Binding the surface of a RelE/ParE family toxin

A methionine in a short loop between two helices marks the site studied here, with nonpolar residues beside it and charged ones around the edge. It belongs to our target, a type II toxin-antitoxin system RelE/ParE family toxin from Yersiniaceae. All structures and outcomes below are predicted rather than measured, so real binding may differ.

The target sequence is: MDIFVTDDFDKFMKKNRIVDQKVCTAAHELAHGKHDGDLGGGVYKKRISLNRGKRGGARSIVAFKRGHHQYFVDGWLKNTVKQSGAKEINDDELATYRELARDFLAMPPEIIKRAIDSGYLREVKCDD

The starting design, a four-helix minibinder of 64 residues, is: MRTREEAIEIARELAEEYMDYVHENGPDAYDSPEARRIFNEMEEVLSEHPGLDALEIFLSLLGR

Co-folded model of the target and the binder:
């Protein structure tokens, strides 16, 4: 299973003290069909808890999945209620995620390798 | 002989053609003879000018 985080997601991880093991757990669950939203086009929403048993520690994340490849691309504090009453992911944001997933999942392996070498993507190693 | 700007434009068109081909023919088509021909042509065009990077071309197309 090949797991990648984008540069932006890596920044989100640092800001929220999310360690690679949290991503590994989420990726393993997603590989077995466990998620918090199948948004279509290979786009999935997943919730992760940062603090055991504490409120306000939950984060929502977006992953792109095809086969054995997963790309973690976005994350935020789980919204309980927005002032405008908006969905957690509105229709425009969803369309954007689907277009990104379409293109990410079509990129050649050579380009993925270059993205890793340049730091645009980071591979997360999830071994026992 | 192409200018730098022309090479970038042609490479972007070839990268779009590559991704469209893979979308139409399935994700495993990335290594097909046609997909490899398109990718290799794009790399050849980029090689005409130092500093042009296929990664930057593909990144510019994400979410198009």

That methionine is target Met107. Every mutation is in the binder, and each variant is made from and compared with the parent sequence, the best design so far.

We begin with Phe58 to Asp, Leu62 to Met and Gly63 to Ala. Phe58, in helix 4, rests on target Met107, Pro108 and Ile111. In the binder's tail, Leu62 covers target Leu100, Asp103, Phe104 and Met107, and the Gly63 backbone hydrogen-bonds to target Asp103. According to the model, these mutations greatly decrease binding. No reliable complex emerges. Burying a charge against nonpolar residues is a likely cause, though the tail mutations may contribute.

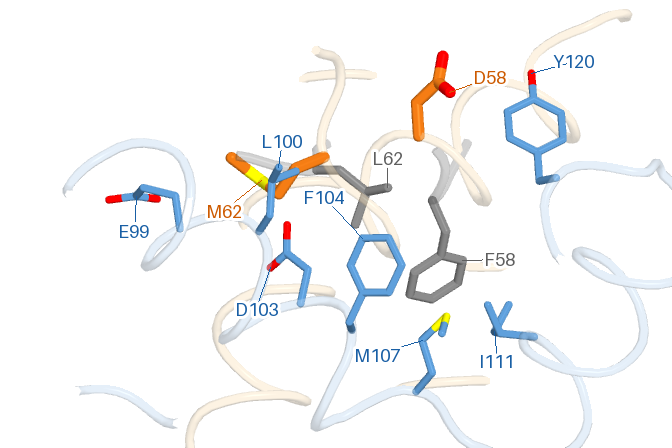
Leu62 to Met and Phe58 to Asp, with old side chains gray, new ones orange, and target residues including Phe104, Met107 and Ile111 blue. Dashes in these pictures mark polar contacts in a single prediction; the text follows the consensus of the predictions, so the two can differ.

Leu55 to Ala shortens a helix 4 residue lying against target Arg114 and Ala115. In the model, the binder appears worse at binding. Alanine still meets Arg114 but misses Ala115, suggesting that leucine's reach matters. Binder His23 also loses its hydrogen bond to target Arg102.

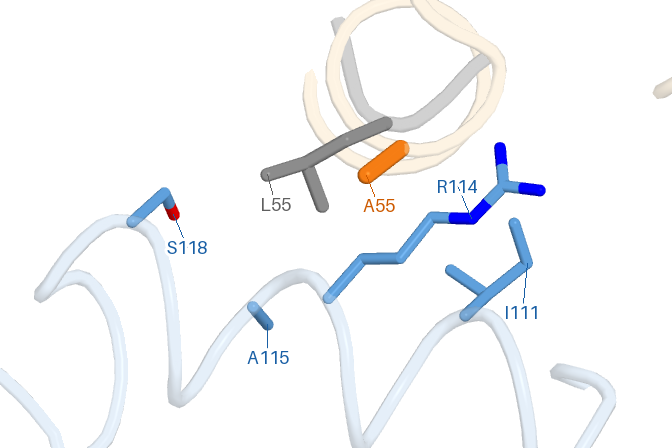
Leu55 to Ala, beside target Ile111, Arg114 and Ala115.

Pro27 to Asp changes a helix 2 residue that touches target Arg66. The predicted effect on binding is essentially none, and proline stays. Aspartate keeps the contact and adds a salt bridge, whose benefit may be offset by the cost of drawing both charges away from water.

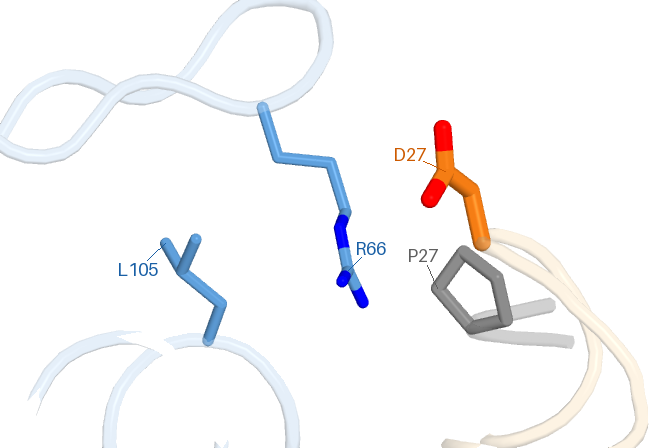
Pro27 to Asp, with target Arg66 and Leu105.

Tyr18 to Phe and Val22 to Met alter helix 1, where they meet target Pro108 and Ala106 respectively. If tested, this variant is expected to come out about level with the parent sequence, which is retained. Both contacts persist, so the tyrosine hydroxyl seems dispensable and the flexible methionine tolerable.

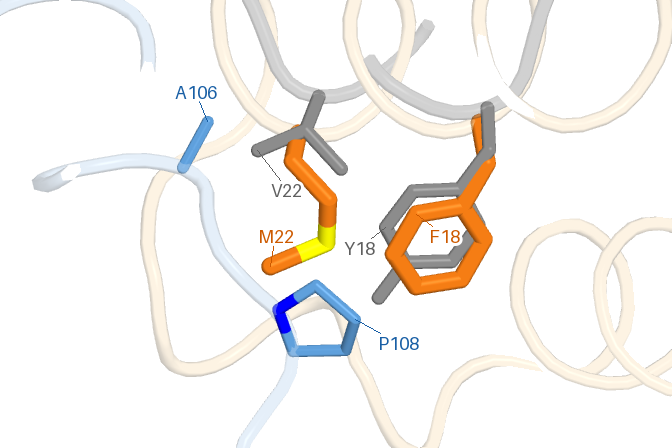
Tyr18 to Phe and Val22 to Met, with target Ala106 and Pro108.

His23 to Asn replaces a helix 1 residue that leans on target Arg102 and hydrogen-bonds to it. According to the model, binding increases, and Asn23 enters the parent sequence. Yet asparagine only grazes target Arg102 and Ala106, and binder Arg36 loses its salt bridge to target Glu110. These contacts do not explain the gain.

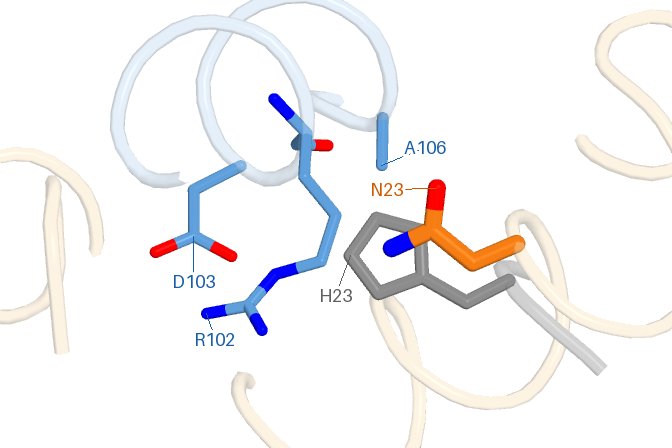
His23 to Asn, near target Arg102, Asp103 and Ala106.

Next come Glu16 to Arg, at a helix 1 position without steady target contact, and Tyr30 to His, where helix 2 meets target Pro109. The binder appears better at binding in the model, and both mutations are kept. Arg16 forms a salt bridge with target Asp103, despite the nearby positive charge of target Arg102. His30 touches target Ala106 as well as Pro109, and the binder's Arg36 bridge returns. The new charge pair plausibly helps, but neither mutation is tested alone.

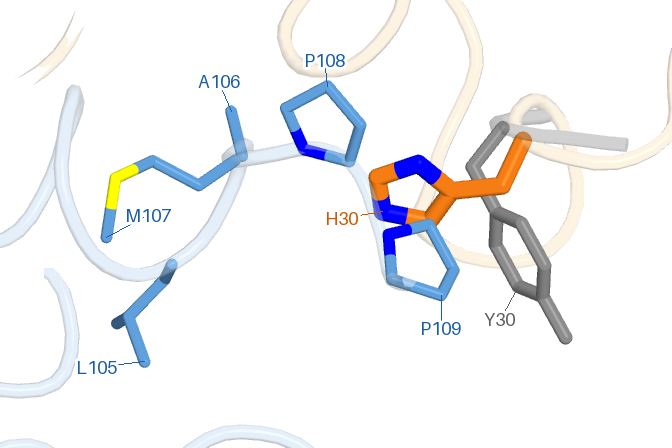
Tyr30 to His, beside the target stretch from Leu105 to Pro109.

Another variant combines Ala7 to Val, Pro27 to Val and Ala35 to Gly. Pro27 touches target Arg66, while the alanines, in helices 1 and 3, make no lasting target contact. Predicted binding moves upward, and all three join the parent sequence. Val27 still meets Arg66, the other two stay off the interface, and binder His30 leaves target Ala106. The contacts offer no clear explanation.

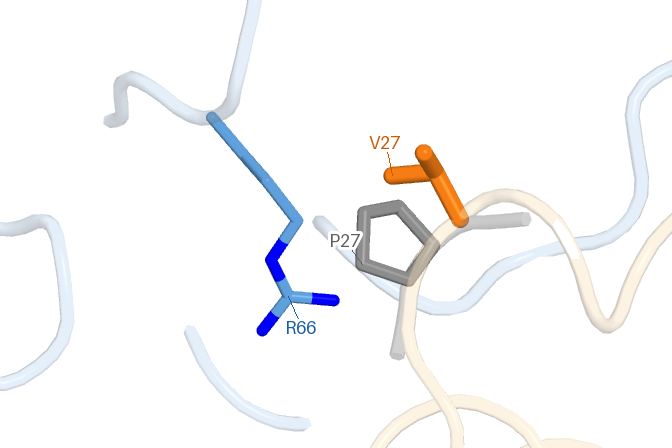
Pro27 to Val, next to target Arg66.

Consider Asn23 to Phe, Glu43 to Asp and Leu61 to His. In the current parent sequence, Asn23 lies against target Arg102 and hydrogen-bonds to its backbone and to target Arg66. Glu43, in helix 3, pairs with target Arg114, and Leu61, in helix 4, brushes target Asp103. If tested, this variant is predicted to fall far behind the parent sequence. Phe23 stays on Arg102 but hydrogen-bonds only through its backbone, to Arg66. The shorter Asp43 loses its partner, and His61 remains marginal. New salt bridges from binder Asp20 and Glu24 to Arg102 apparently cannot make up for the lost polar contacts.

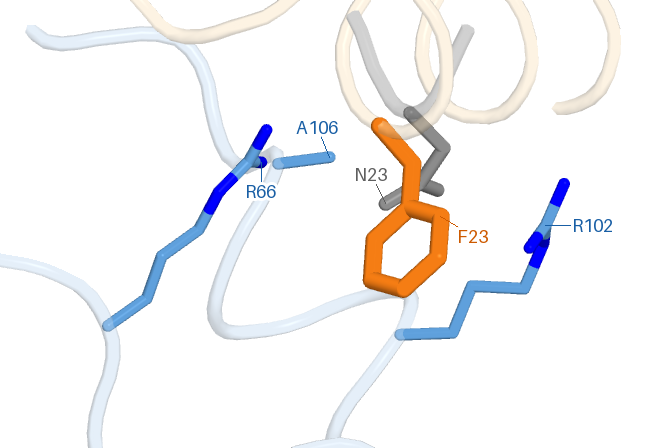
Asn23 to Phe, with target Arg66, Arg102 and Ala106.

Met19 to Leu, Phe39 to Gln and Phe58 to Leu span three helices. Met19, in helix 1, touches target Asp103 and Ala106; Phe39, in helix 3, covers target Pro108, Glu110 and Ile111; and Phe58 meets target Met107, Pro108 and Ile111. According to the model, binding decreases sharply. The binder cannot be placed with confidence, perhaps because removing both aromatic rings leaves the nonpolar patch poorly covered.

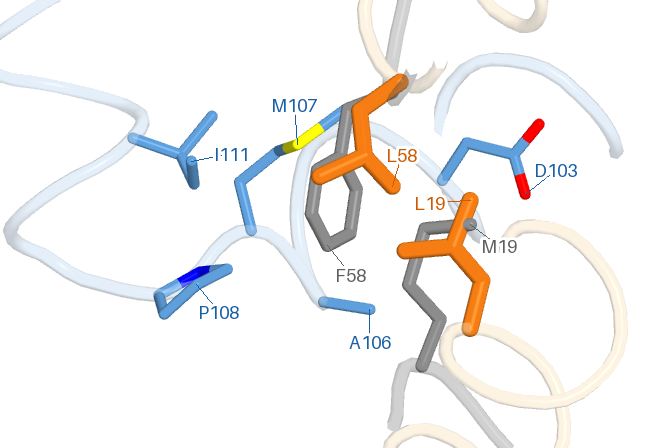
Met19 to Leu and Phe58 to Leu, around target Asp103, Met107 and Ile111.

His30 to Asn and Leu62 to Ile change residues lying, respectively, on target Pro109 and on target Asp103, Phe104 and Met107. The modelled binder appears worse at binding. Both replacements keep those partners, but the binder's Arg36 salt bridge and Gly63 hydrogen bond disappear. Altered side-chain shapes may disturb the neighbouring fit.

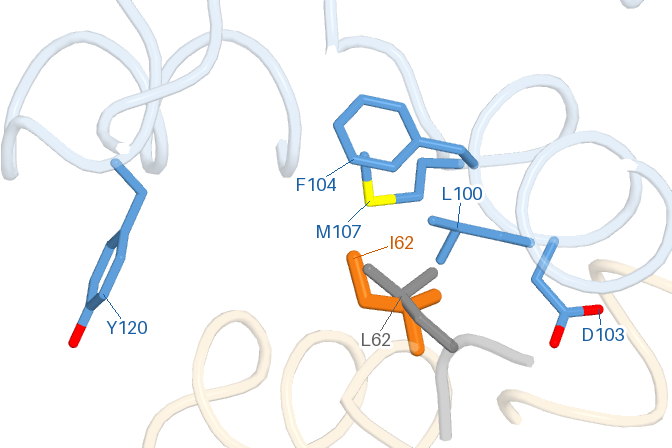
Leu62 to Ile, with target Asp103, Phe104 and Met107.

Val22 to Trp enlarges the helix 1 residue facing target Ala106. The predicted direction for binding is steeply downward. Tryptophan keeps Ala106 and reaches target Arg66, which loses contact with binder Val27. Since methionine seems tolerated here, the problem is probably the ring's rigid bulk.

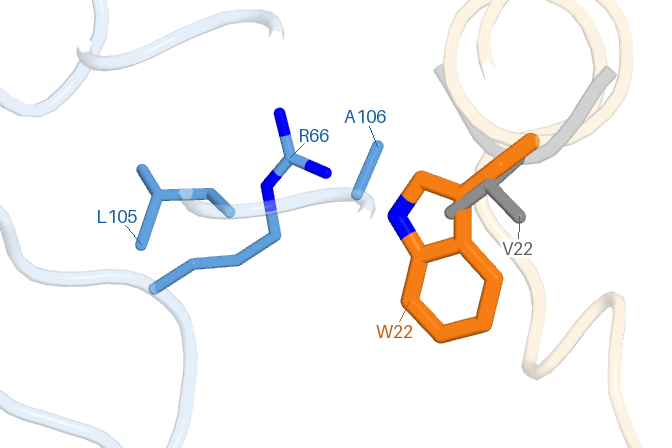
Val22 to Trp, near target Arg66, Leu105 and Ala106.

Ala54 to Tyr and Leu61 to Lys both lie in helix 4, where Ala54 skims target Ile111 and Arg114, and Leu61 skims target Asp103. In a test, this variant would be expected to trail the parent sequence badly. No dependable binding arrangement is found. Tyrosine may lack room, although the lysine could share responsibility.

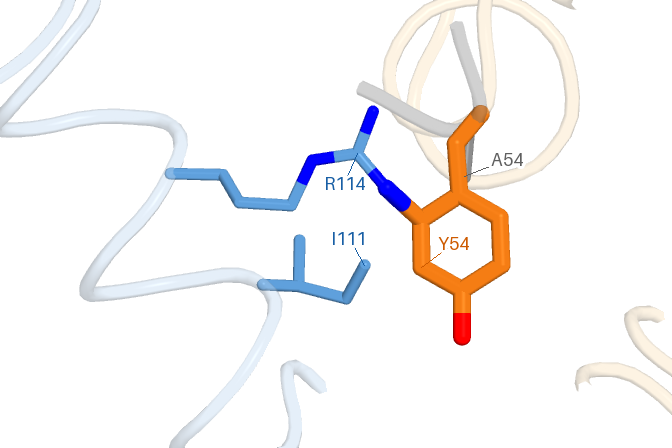
Ala54 to Tyr, beside target Ile111 and Arg114.

His30 to Arg lengthens the helix 2 side chain resting on target Pro109. According to the model, this decreases binding. Arginine keeps Pro109 and hydrogen-bonds to the backbone of target Met107, but binder Phe58 and Leu62 lose that methionine, and binder Val27 leaves target Arg66. The added bond seems worth less than the lost packing.

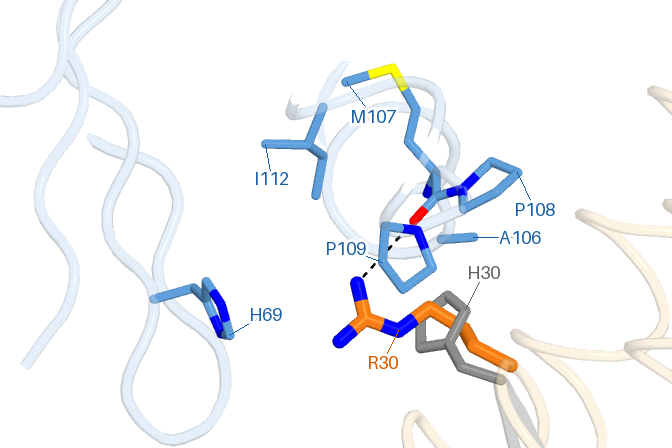
His30 to Arg, with target Met107, Pro108 and Pro109.

Met19 to Phe and His30 to Met replace the residue over target Asp103 and Ala106 and the one over target Pro109. In the model, they leave the binder much worse at binding. Both keep their partners and reach target Met107, while binder Phe58 and Leu62 lose it. The newcomers may displace better-fitting side chains.

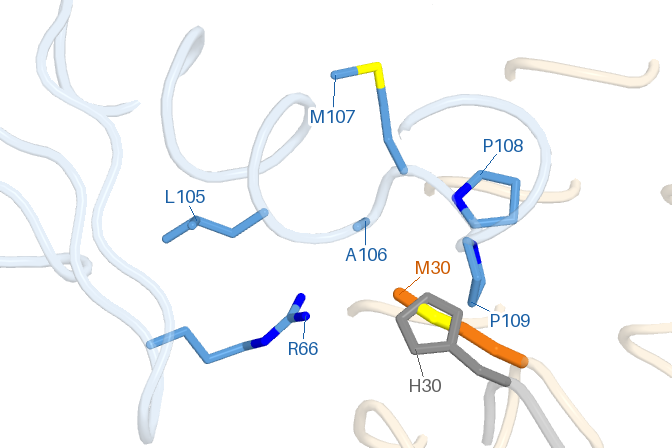
His30 to Met, with target Ala106, Met107 and Pro109.

Now take Met19 to Val, Asn23 to Glu and Glu43 to Leu. On the target, the first position touches Asp103 and Ala106, the second bonds to Arg66 and Arg102, and the third pairs with Arg114. Computed binding moves strongly downward. Val19 trades Asp103 for Arg102, Glu23 lacks asparagine's hydrogen bonds, and Leu43 makes no steady contact. Binder Phe58 and Leu62 again leave target Met107, so several losses probably add up.

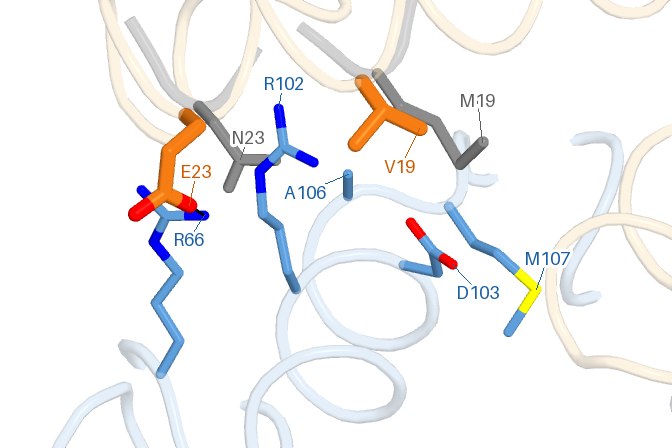
Met19 to Val and Asn23 to Glu, near target Arg66, Arg102 and Ala106.

Gly63 to Arg adds a side chain where the tail's backbone bonds to target Asp103. If tested, this variant is predicted to finish behind the parent sequence. The hydrogen bond disappears, and arginine finds no stable partner. Glycine may allow a backbone shape that other residues adopt less easily.

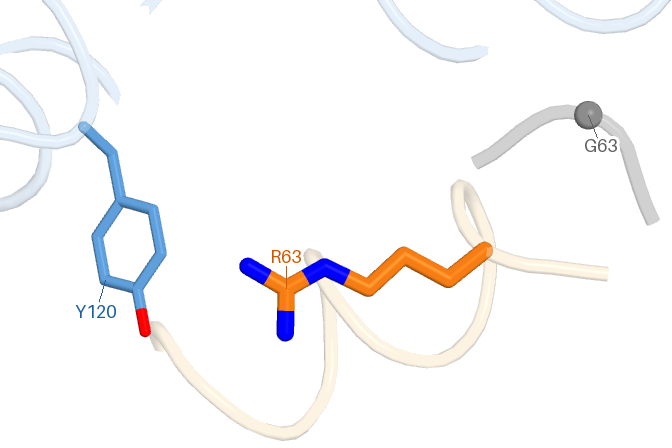
Gly63 to Arg near target Tyr120, with the old binder laid onto the new pose.

Arg16 to Glu, Met19 to Phe and Leu62 to Met all alter residues that contact target Asp103, the first through a salt bridge. According to the model, binding decreases greatly. Phe19 and Met62 keep their predecessors' partners, but Glu16 disengages, the binder's Gly63 bond breaks, and its Phe58 leaves target Met107. Charge reversal near Asp103 is a plausible contributor, and new contacts from binder Arg64 to target Asp8 and Tyr120 seem unable to compensate.

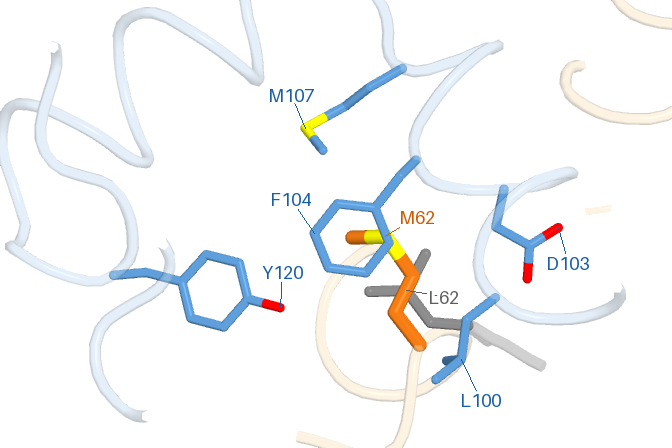
Leu62 to Met, with target Asp103, Phe104 and Met107.

Tyr18 to Trp and Glu43 to Trp replace the partners of target Pro108 and Arg114 respectively. The binder appears far worse at binding in the model. There is no trustworthy complex to inspect, but added bulk and removal of a negative charge facing Arg114 are both reasonable suspects.

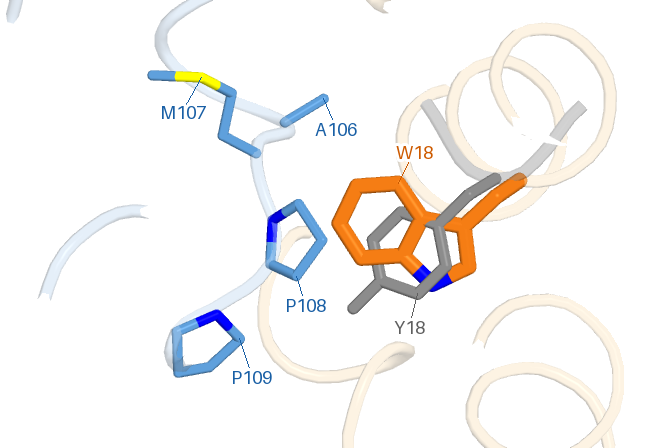
Tyr18 to Trp near target Met107, Pro108 and Pro109, with the variant laid onto the earlier design's pose.

Phe39 to Gly, Leu55 to Arg and Gly63 to Trp change the ring over target Pro108, Glu110 and Ile111, the leucine against target Arg114 and Ala115, and the tail's link to target Asp103. The predicted change in binding is a large fall. The binder shifts, Gly39 loses contact, and Arg55 sits against target Ile111 and the like-charged Arg114. The salt bridges of binder Arg36 and Glu43 break. Trp63 spreads over target residues including Phe104, Met107 and Tyr120, but lost packing and charge repulsion probably outweigh this.

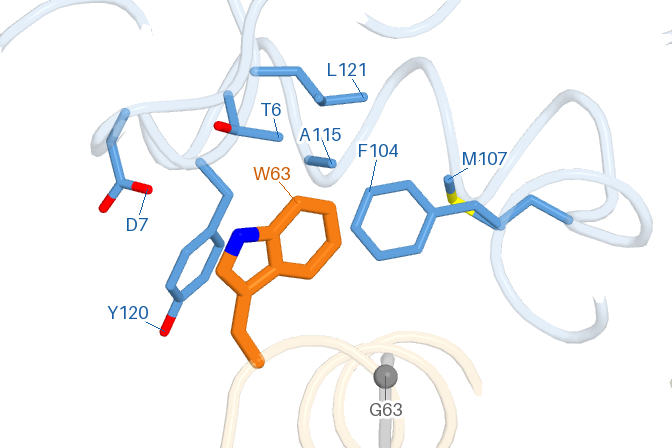
Gly63 to Trp among target Phe104, Met107, Ala115, Tyr120 and Leu121, with the old binder laid onto the new pose.

The best design overall carries Ala7 to Val, Glu16 to Arg, His23 to Asn, Pro27 to Val, Tyr30 to His and Ala35 to Gly. It is predicted to bind far better than the starting design, with a confidently modelled interface.

Its sequence is: MRTREEVIEIARELAREYMDYVNENGVDAHDSPEGRRIFNEMEEVLSEHPGLDALEIFLSLLGR

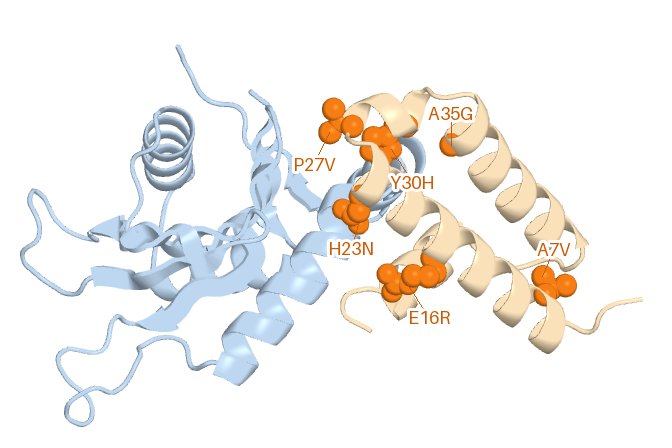
The whole final complex, with the target pale blue, the binder pale orange and side chains that differ from the start as orange spheres.

For this target, the predictions favor a nonpolar centre, with binder Phe39, Phe58 and Leu62 together covering target Phe104, Met107, Pro108 and Ile111, although the evidence for these positions comes from combined mutations. Beside them, binder Leu55 does better than alanine, and Leu59 meets target Tyr120. Along the target's Ala106 to Pro109 stretch, the favored binder has an aromatic ring at 18, methionine at 19, a small or flexible side chain at 22 and histidine at 30.

Around that centre, the predictions favor complementary polar groups: binder Arg16 and the Gly63 backbone toward target Asp103, binder Asn23 toward target Arg66 and Arg102, binder Arg36 toward target Glu110, and binder Glu43 and Asp53 toward target Arg114. They argue against tryptophan at 22, arginine at 30 or 63 and, less directly, charges in the nonpolar centre or loss of glutamate at 43. They also disfavor new contacts that come at the cost of the existing packing around target Met107.